Nineteen-kilodalton questions aside: how a small helical binder was tuned against a DUF1840 domain-containing proteinPlease disregard the title line above, which was a slip; the document starts below.

Tuning a helical minibinder against a DUF1840 domain-containing protein

The target is a DUF1840 domain-containing protein from Pseudomonadota, and the binder is a 77-residue helical minibinder.

Target sequence: MLIIFKSDAYADITMFGDVAHRLLRMMGHSGTVPGAILAEDVPAVLDRLKRSIEHEKPRAPETDDEPEAEGSNDQTVSLTHRALPLIELLTAAAKKQSNVMWEKM

Starting binder: SKEEIEFLRMQAEMLAADKEVLLQILRTLLANFGEFAGVYEIVKNGSPKELKKAMKKVRKMIYAKIDELEKEEAAAQ

Modelled complex:
């Protein structure tokens, strides 16, 4: 399944469904398709996405157990890179006070 | 999936040694595959001479990814 993110402020971004759903959940959204974020909410959603990416990085301060795996660094770098185009779209939308929407292609 | 493979083939066919064309395609590729980050930065900052080399590299990377996905689909049978 392909999902396309659109805003008047930026070029469209097409994502594979599994990637798109993961990023939508990290934005604090239910992950439903289609969906939209009003321009006034875009700055908060952008901030939440950025924070979610930071929480996906290796966790030095573990409280309950020892879950850390040595390979997690590569996955964290890949997620940071894959989120970059959506971060750019949200940043442009925040700057231009534009809505953001997504739908199945 | 077959839909993803067909989409990647379409991206490869749309490639041109044109900065805006490459950036649009690379934004989509990077969103799905982190390994495109390096060539994305090169195209953002690159001169016209570098765009043709970048286009060829992107094409090779897309076809390598298509081959990888096709093998994954076959193994899932």
């Amino acid at each position: 399944m392909l999902i396309i993110f659109k805003s008047d402020a930026y070029a469209d971004i097409t994502m594979f469904g599994d990637v798109a759903h993961r990023l939508l959940r990290m934005m604090g959204h239910s992950g439903t398709v289609p969906g939209a974020i009003l321009a006034e909410d875009v700055p908060a959603v952008l901030d939440r996405l950025k924070r979610s990416i930071e929480h996906e990085k290796p966790r030095a301060p573990e409280t309950d157990d020892e879950p850390e795996a040595e390979g997690s660094n590569d996955q964290t770098v890949s997620l940071t890179h894959r989120a970059l185009p959506l971060i750019e779209l949200l940043t442009a939308a925040a700057k231009k006070q534009s809505n953001v929407m997504w739908e199945k292609m | 999936s077959k839909e993803e493979i067909e989409f990647l083939r379409m991206q490869a066919e749309m490639l041109a040694a044109d900065k805006e064309v490459l950036l649009q395609i690379l934004r989509t590729l990077l969103a799905n595959f982190g390994e495109f980050a390096g060539v994305y930065e090169i195209v953002k900052n690159g001169s016209p001479k570098e765009l043709k080399k970048a286009m060829k590299k992107v094409r090779k990377m897309i076809y390598a990814k298509i081959d990888e996905l096709e093998k994954e689909e076959a193994a899932a049978q």

Every structure and every effect described here was computed, by predicting the complex and scoring its binding interface; nothing was measured.

The first candidate carried two mutations, L30->V on the binder's helix 2 and F33->M in the loop after it, and its predicted affinity fell. In the parent, L30 packed against the target's H81, L84 and P85, while F33 lay against the target's F16. Neither replacement was placed with confidence. Valine is smaller than leucine and methionine lacks an aromatic ring, so both contacts probably weakened, but the pair can't be separated. The parent stayed.

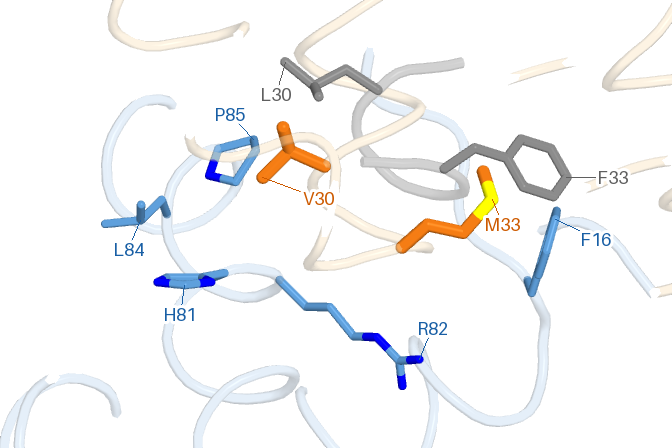
Close-up of L30->V and F33->M beside the target's F16, H81, R82, L84 and P85, with old side chains gray, new ones orange and target residues blue. Throughout, dashed lines are the polar contacts of just the one model drawn; a bond that most other predictions lack is treated as absent in the text.

Next came N32->L on helix 2, which left predicted affinity about level. N32 had hydrogen-bonded to the backbone of the target's T14 and F16 and packed on M15 and F16. Leucine kept the packing but, having no polar group, lost the hydrogen bonds. Binder Y40 gained contact with the target's L84 and E88, while E3 let go of M1 and L2; these shifts may have roughly cancelled. The parent was kept.

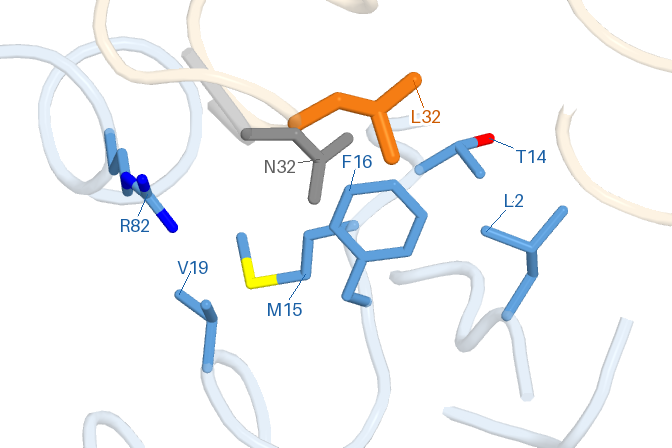
Close-up of N32->L with the target's L2, T14, M15, F16, V19 and R82.

A candidate with T28->R on helix 2 and F33->L in the loop was a far poorer predicted binder. T28 had packed on the target's T14, and F33 on its F16. The model settled on no dependable position for either new side chain. Arginine is much larger than threonine and charged, which may have crowded the spot near T14, though the leucine could share the blame. The parent was unchanged.

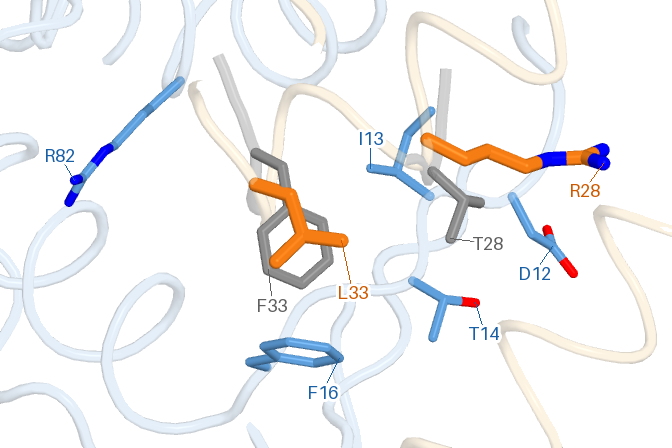
Close-up of T28->R and F33->L with the target's D12, I13, T14, F16 and R82.

E3->I and E4->L on helix 1, combined with L30->W on helix 2, made a candidate much less likely to bind, by the model. E3 had hydrogen-bonded to the backbone of the target's M1, and E4 had packed on F16 while sitting near the like-charged D18. Isoleucine can't replace that hydrogen bond, and tryptophan is far bulkier than the leucine it displaced from H81, L84 and P85. Any of the three could have done the harm, and the parent stood.

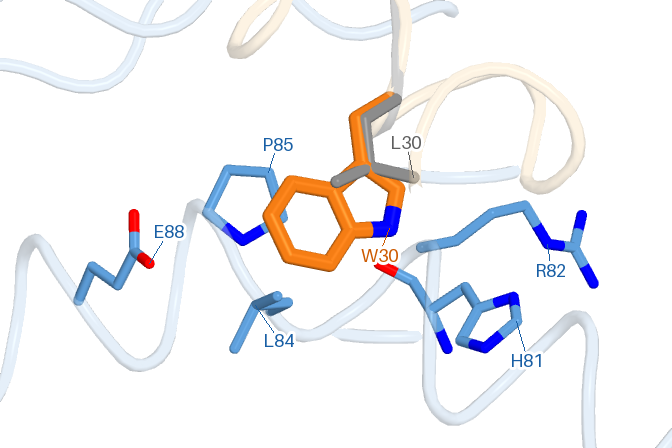
Close-up of L30->W, laid onto the earlier design's pose, with the target's H81, R82, L84, P85 and E88.

E4->D was tried alone on helix 1, and it was inferior by the score. The parent's E4 packed on the target's F16. Aspartate carries the same charge on a shorter side chain, so it probably reached F16 less well, though its predicted position was uncertain. The mutation was dropped.

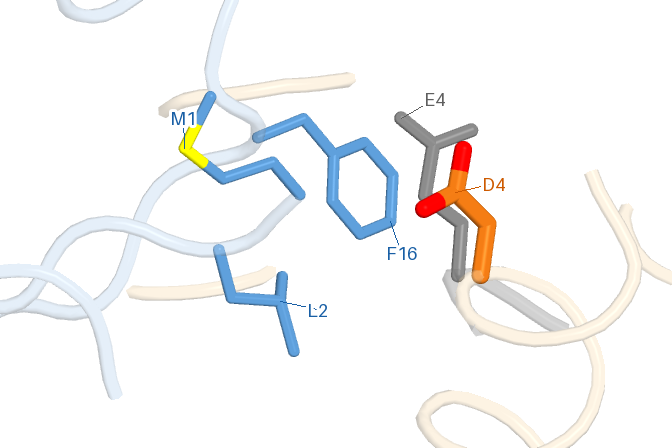
Close-up of E4->D with the target's M1, L2 and F16.

With L30->A and A31->S, neighbors on helix 2, predicted affinity fell steeply. L30 had covered the target's H81, L84 and P85, and A31 had touched M15 and P85. Alanine offers much less hydrophobic surface than leucine, and serine brings a polar group to a greasy contact. Neither was confidently placed, and their shares of the loss are unknown. The parent remained.

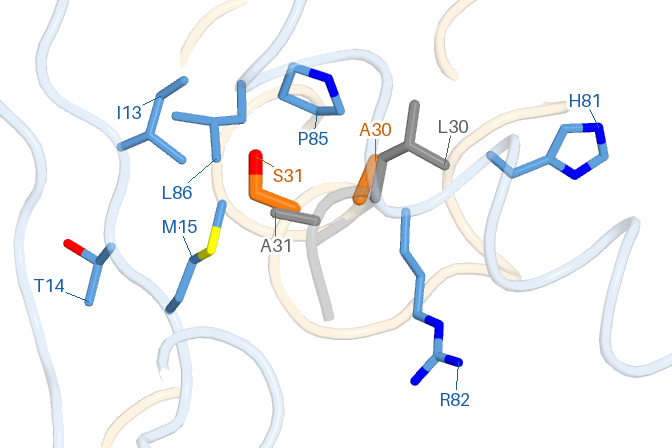
Close-up of L30->A and A31->S, laid onto the earlier design's pose, with the target's I13, T14, M15, H81, R82, P85 and L86.

A37->L on helix 3 and M55->K on helix 4 arrived together, and the candidate was far superior by the score. Position 37 packed on the target's H81 before and after, but leucine offers more hydrophobic surface there, which may have helped. Position 55 had no steady target contact either way. Y40 also gained packing on the target's E88, while T28 lost its packing on T14. The two mutations were never separated; both were carried forward in the new parent.

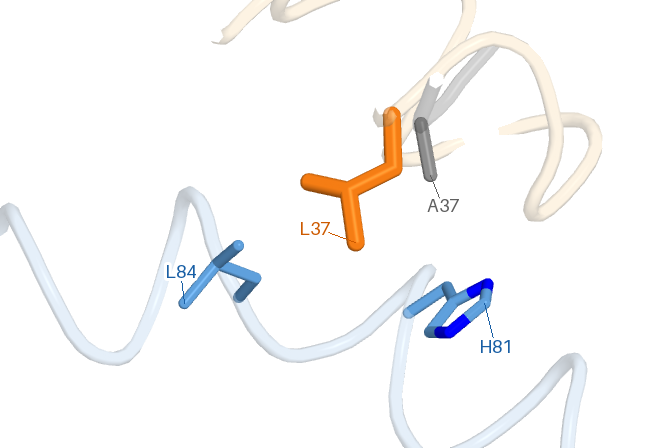
Close-up of A37->L with the target's H81 and L84.

N45->K on helix 3 made almost no difference to predicted affinity. Neither the asparagine nor the lysine held a steady contact with the target, so the added positive charge had no evident partner there. The parent was retained.

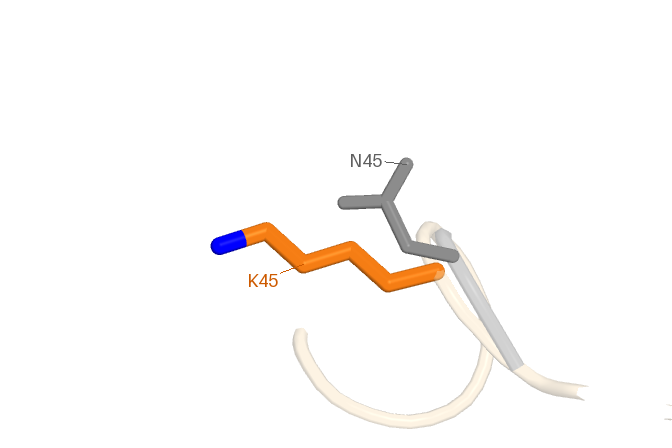
Close-up of N45->K, with no target residue close enough to be drawn.

F7->L on helix 1 was joined by Q24->K and L30->E on helix 2, and the result was a far poorer predicted binder. F7 had packed on the target's L2, T14 and M105, Q24 had hydrogen-bonded to the backbone of D12, and L30 had held its place on H81, L84 and P85. Glutamate would set a negative charge against the hydrophobic L84 and P85, a likely problem, but the other two mutations may have contributed. The parent held.

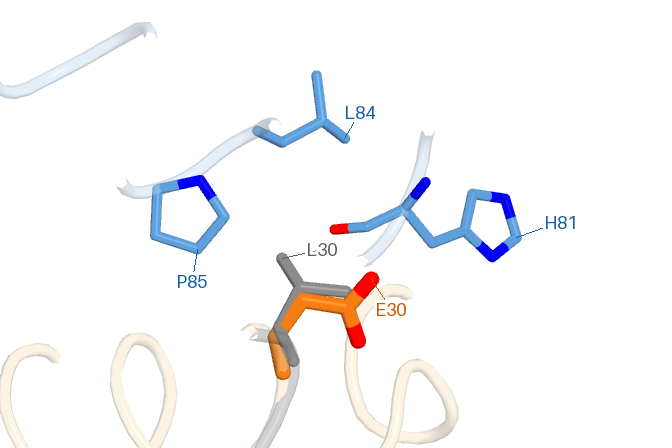
Close-up of L30->E with the target's H81, L84 and P85.

G34->P, at the helix 3 position just after the loop, lowered predicted affinity. The glycine's backbone had hydrogen-bonded to the target's H81; proline gave that up and packed on S78, H81 and R82 instead. Elsewhere, E3 and F7 gained contact with F16 and R27 with I13, but E3 lost L2, and F7 lost T14 and M105. The new packing may not have repaid those losses. The glycine stayed.

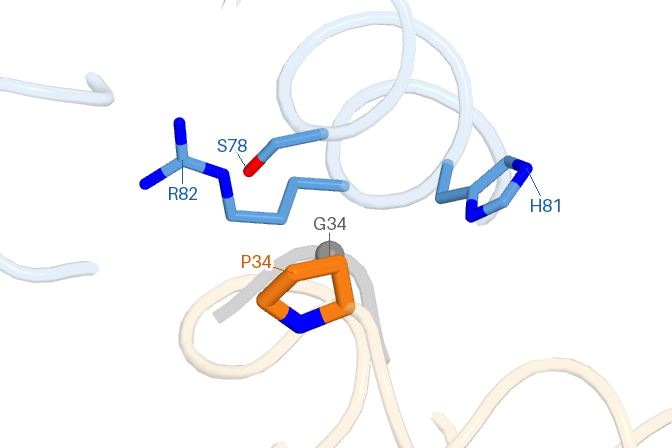
Close-up of G34->P with the target's S78, H81 and R82.

I25->V on helix 2 left the prediction about where it was. Neither side chain made steady contact with the target, and the two are similar in size and character, so a small effect is unsurprising. The parent went on unchanged.

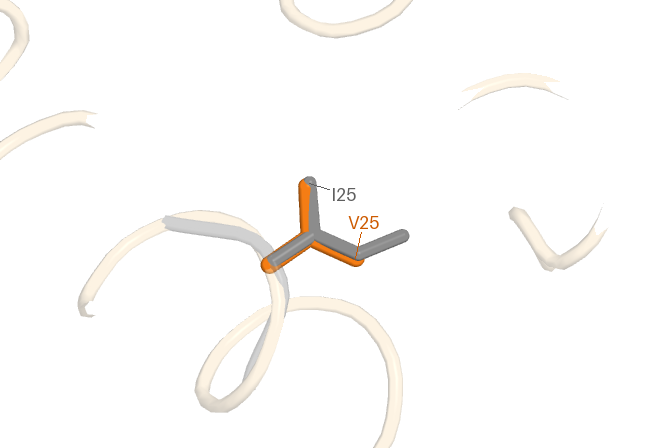
Close-up of I25->V, with no target residue close enough to be drawn.

L30->K on helix 2 and Y40->H on helix 3 together made binding much less likely, by the model. L30 had packed on the target's H81, L84 and P85, and Y40 had both packed on and hydrogen-bonded to E88. Lysine would bring a positive charge to a largely hydrophobic contact, which probably hurt, but the loss of the tyrosine can't be ruled out as a cause. The parent was kept.

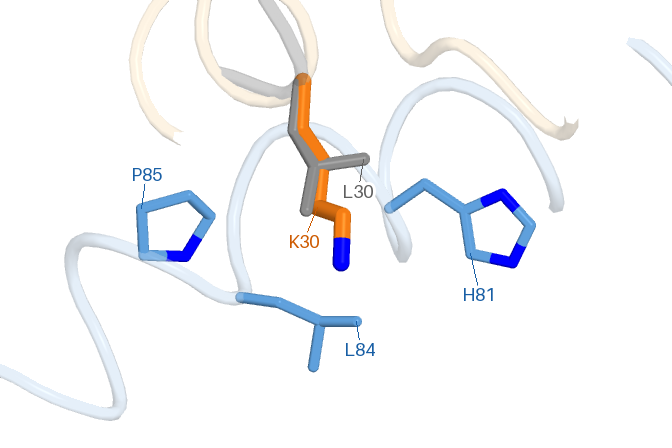
Close-up of L30->K with the target's H81, L84 and P85.

A candidate with F7->Y and L8->Y on helix 1 and R27->H on helix 2 fell far behind the parent in predicted affinity. F7 had packed on the target's L2, T14 and M105, L8 on F16, and R27 had hydrogen-bonded to Y10 while packing on Y10 and P85. The tyrosines add polar hydroxyls to mostly hydrophobic contacts, and histidine is shorter than arginine; either change could have cost binding. The parent stood.

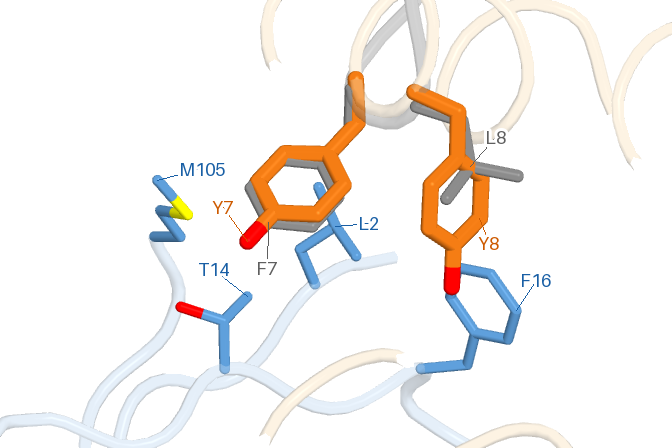
Close-up of F7->Y and L8->Y with the target's L2, T14, F16 and M105.

T28->N on helix 2, tried alone, gave a better predicted binder. The threonine had only grazed the target's T14, whereas asparagine formed a hydrogen bond to T14's backbone, the likeliest source of the gain. Around it, R27 exchanged packing on P85 for I13, Y40 picked up L84, and F7 lost M105. N28 joined the parent.

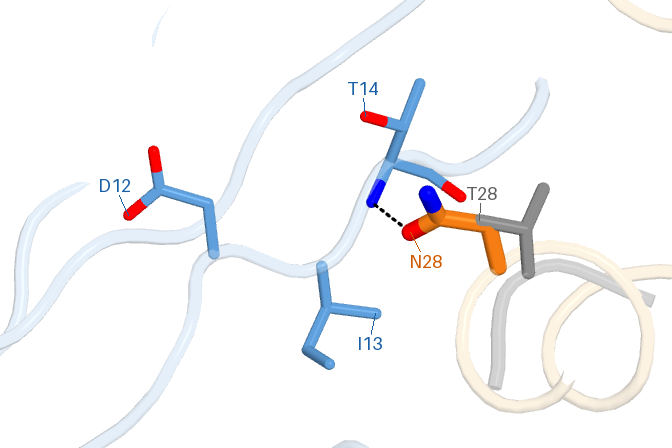
Close-up of T28->N with the target's D12, I13 and T14.

G34->P was then tested again, now beside N28, and predicted affinity barely moved. As before, the backbone hydrogen bond to the target's H81 gave way to packing on S78, H81 and R82. N28 gained packing on T14, while E3 lost L2, F7 lost T14 and F33 lost F16. Gains and losses may have balanced. The parent kept its glycine.

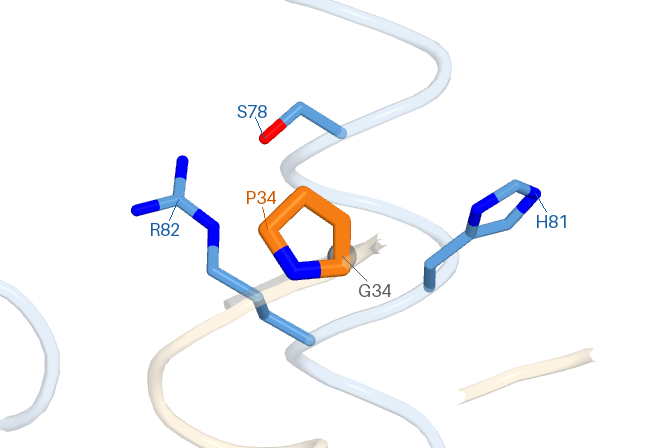
Close-up of G34->P, in the parent carrying N28, with the target's S78, H81 and R82.

R27->M and L30->M on helix 2, with K44->W on helix 3, formed a candidate that was far inferior by the score. M27 still packed on the target's Y10 but lost the hydrogen bond to it, and M30 kept P85 but lost H81 and L84. W44 could not replace K44's salt bridge with E88, since tryptophan is uncharged. Y40's hydrogen bond to E88 disappeared too. The combined damage fits the fall, without showing which mutation mattered most. The parent remained.

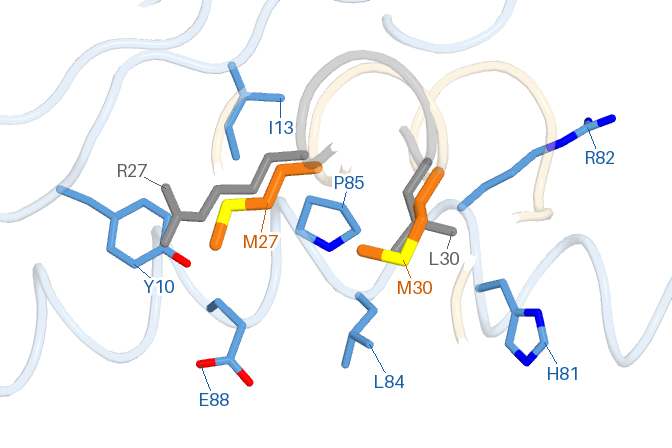
Close-up of R27->M and L30->M with the target's Y10, I13, H81, R82, L84, P85 and E88.

A16->S in the loop between helices 1 and 2, Q24->S on helix 2 and G34->P on helix 3 were combined, and predicted affinity rose. Position 16 had no steady target contact before or after. S24 lost Q24's hydrogen bond to the backbone of the target's D12, and P34 again packed on S78, H81 and R82. R27 gained P85 and N28 gained T14, while E3 lost M1 and L2 and F7 lost T14. The contacts don't clearly explain the gain, and no single mutation can claim it. All three entered the new parent.

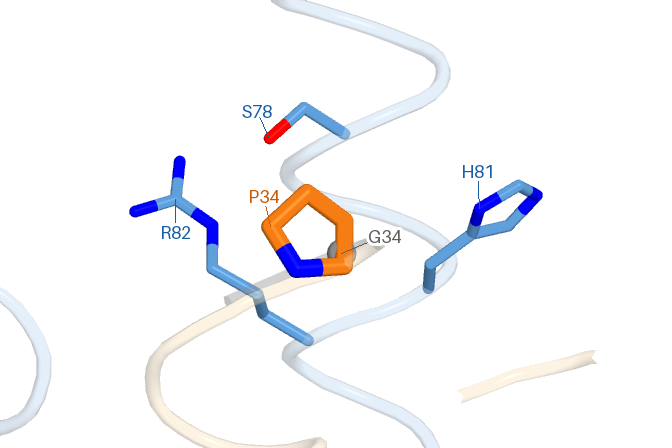
Close-up of G34->P, from the candidate also carrying A16->S and Q24->S, with the target's S78, H81 and R82.

F7->N on helix 1, F33->Q in the loop and L37->N on helix 3 made a much poorer predicted binder. F7 had packed on the target's L2 and F16 and L37 on H81, while F33 merely brushed R82. All three replacements swap hydrophobic side chains for polar ones, which probably stripped away favorable packing. Their separate effects are unknown, and the parent was unchanged.

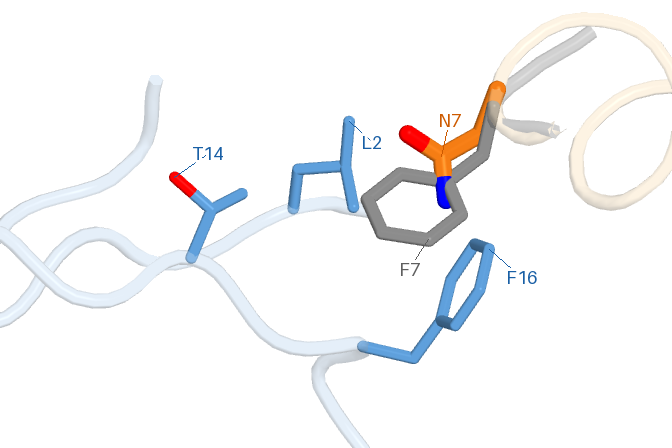
Close-up of F7->N, laid onto the earlier design's pose, with the target's L2, T14 and F16.

N28->G on helix 2 and E41->M on helix 3 sent predicted affinity down sharply. Glycine has no side chain to make N28's hydrogen bond to the backbone of the target's T14, and it only skimmed that residue. Position 41 grazed L84 in both versions, so the contacts point toward the glycine, though the pair was not separated. The parent was retained.

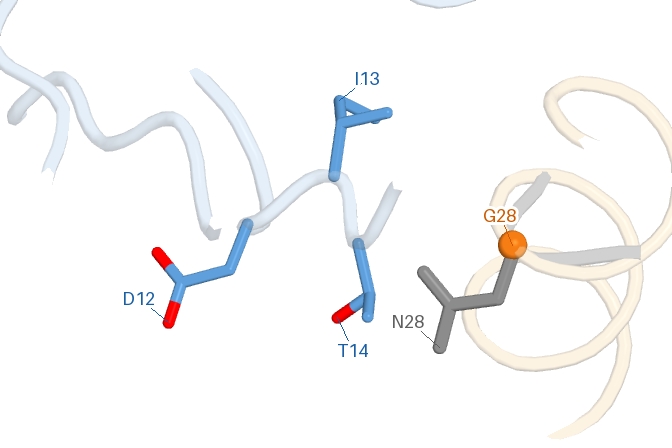
Close-up of N28->G with the target's D12, I13 and T14.

The best design overall was therefore the parent carrying A16->S, Q24->S, T28->N, G34->P, A37->L and M55->K. It was a far better predicted binder than the starting design, and its interface was modelled with confidence.

Final binder: SKEEIEFLRMQAEMLSADKEVLLSILRNLLANFPEFLGVYEIVKNGSPKELKKAKKKVRKMIYAKIDELEKEEAAAQ

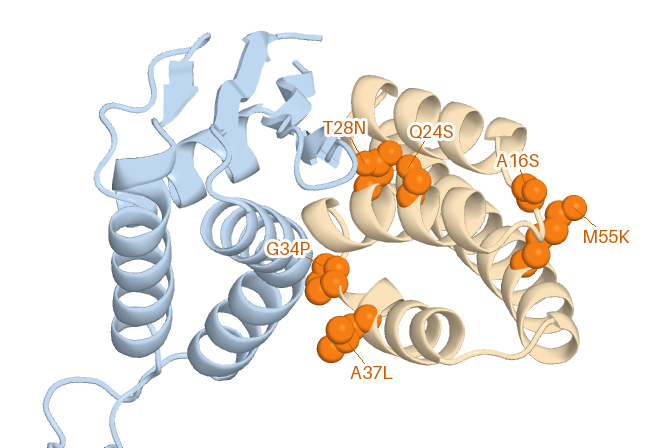
The whole final complex, with the target pale blue, the binder pale orange and the side chains that differ from the start shown as orange spheres.

What this target wants, as far as the predictions go, is a hydrophobic core ringed by a few well-placed polar contacts. Leucine is favored at binder position 30, against the target's H81, L84 and P85: smaller, larger, charged and methionine replacements all accompanied losses, though always alongside other mutations. Phenylalanine at position 7, against L2 and F16, has similar support with the same doubt. Leucine at 37, over H81, is also favored, but its gain came with M55->K.

The clearest polar lesson is at position 28, where asparagine, which hydrogen-bonds to T14's backbone, improved on threonine by itself. Arginine and glycine there appeared only in poor combinations. At position 4, the predictions favor glutamate over the shorter aspartate, a comparison made in isolation. R27 toward Y10, and Y40 and K44 toward E88, look worth keeping, although their replacements were never tested alone. Position 32 is more forgiving: asparagine and leucine came out about even.

Proline at 34 depends on its surroundings. Alone it was worse, beside N28 it was neutral, and it was part of a better design with S16 and S24. The predictions advise against charge or lost bulk at position 30, polar replacements along the hydrophobic contacts, and giving up the hydrogen bond at position 28. Positions 25 and 45, away from the target, offered little to gain from the changes tried.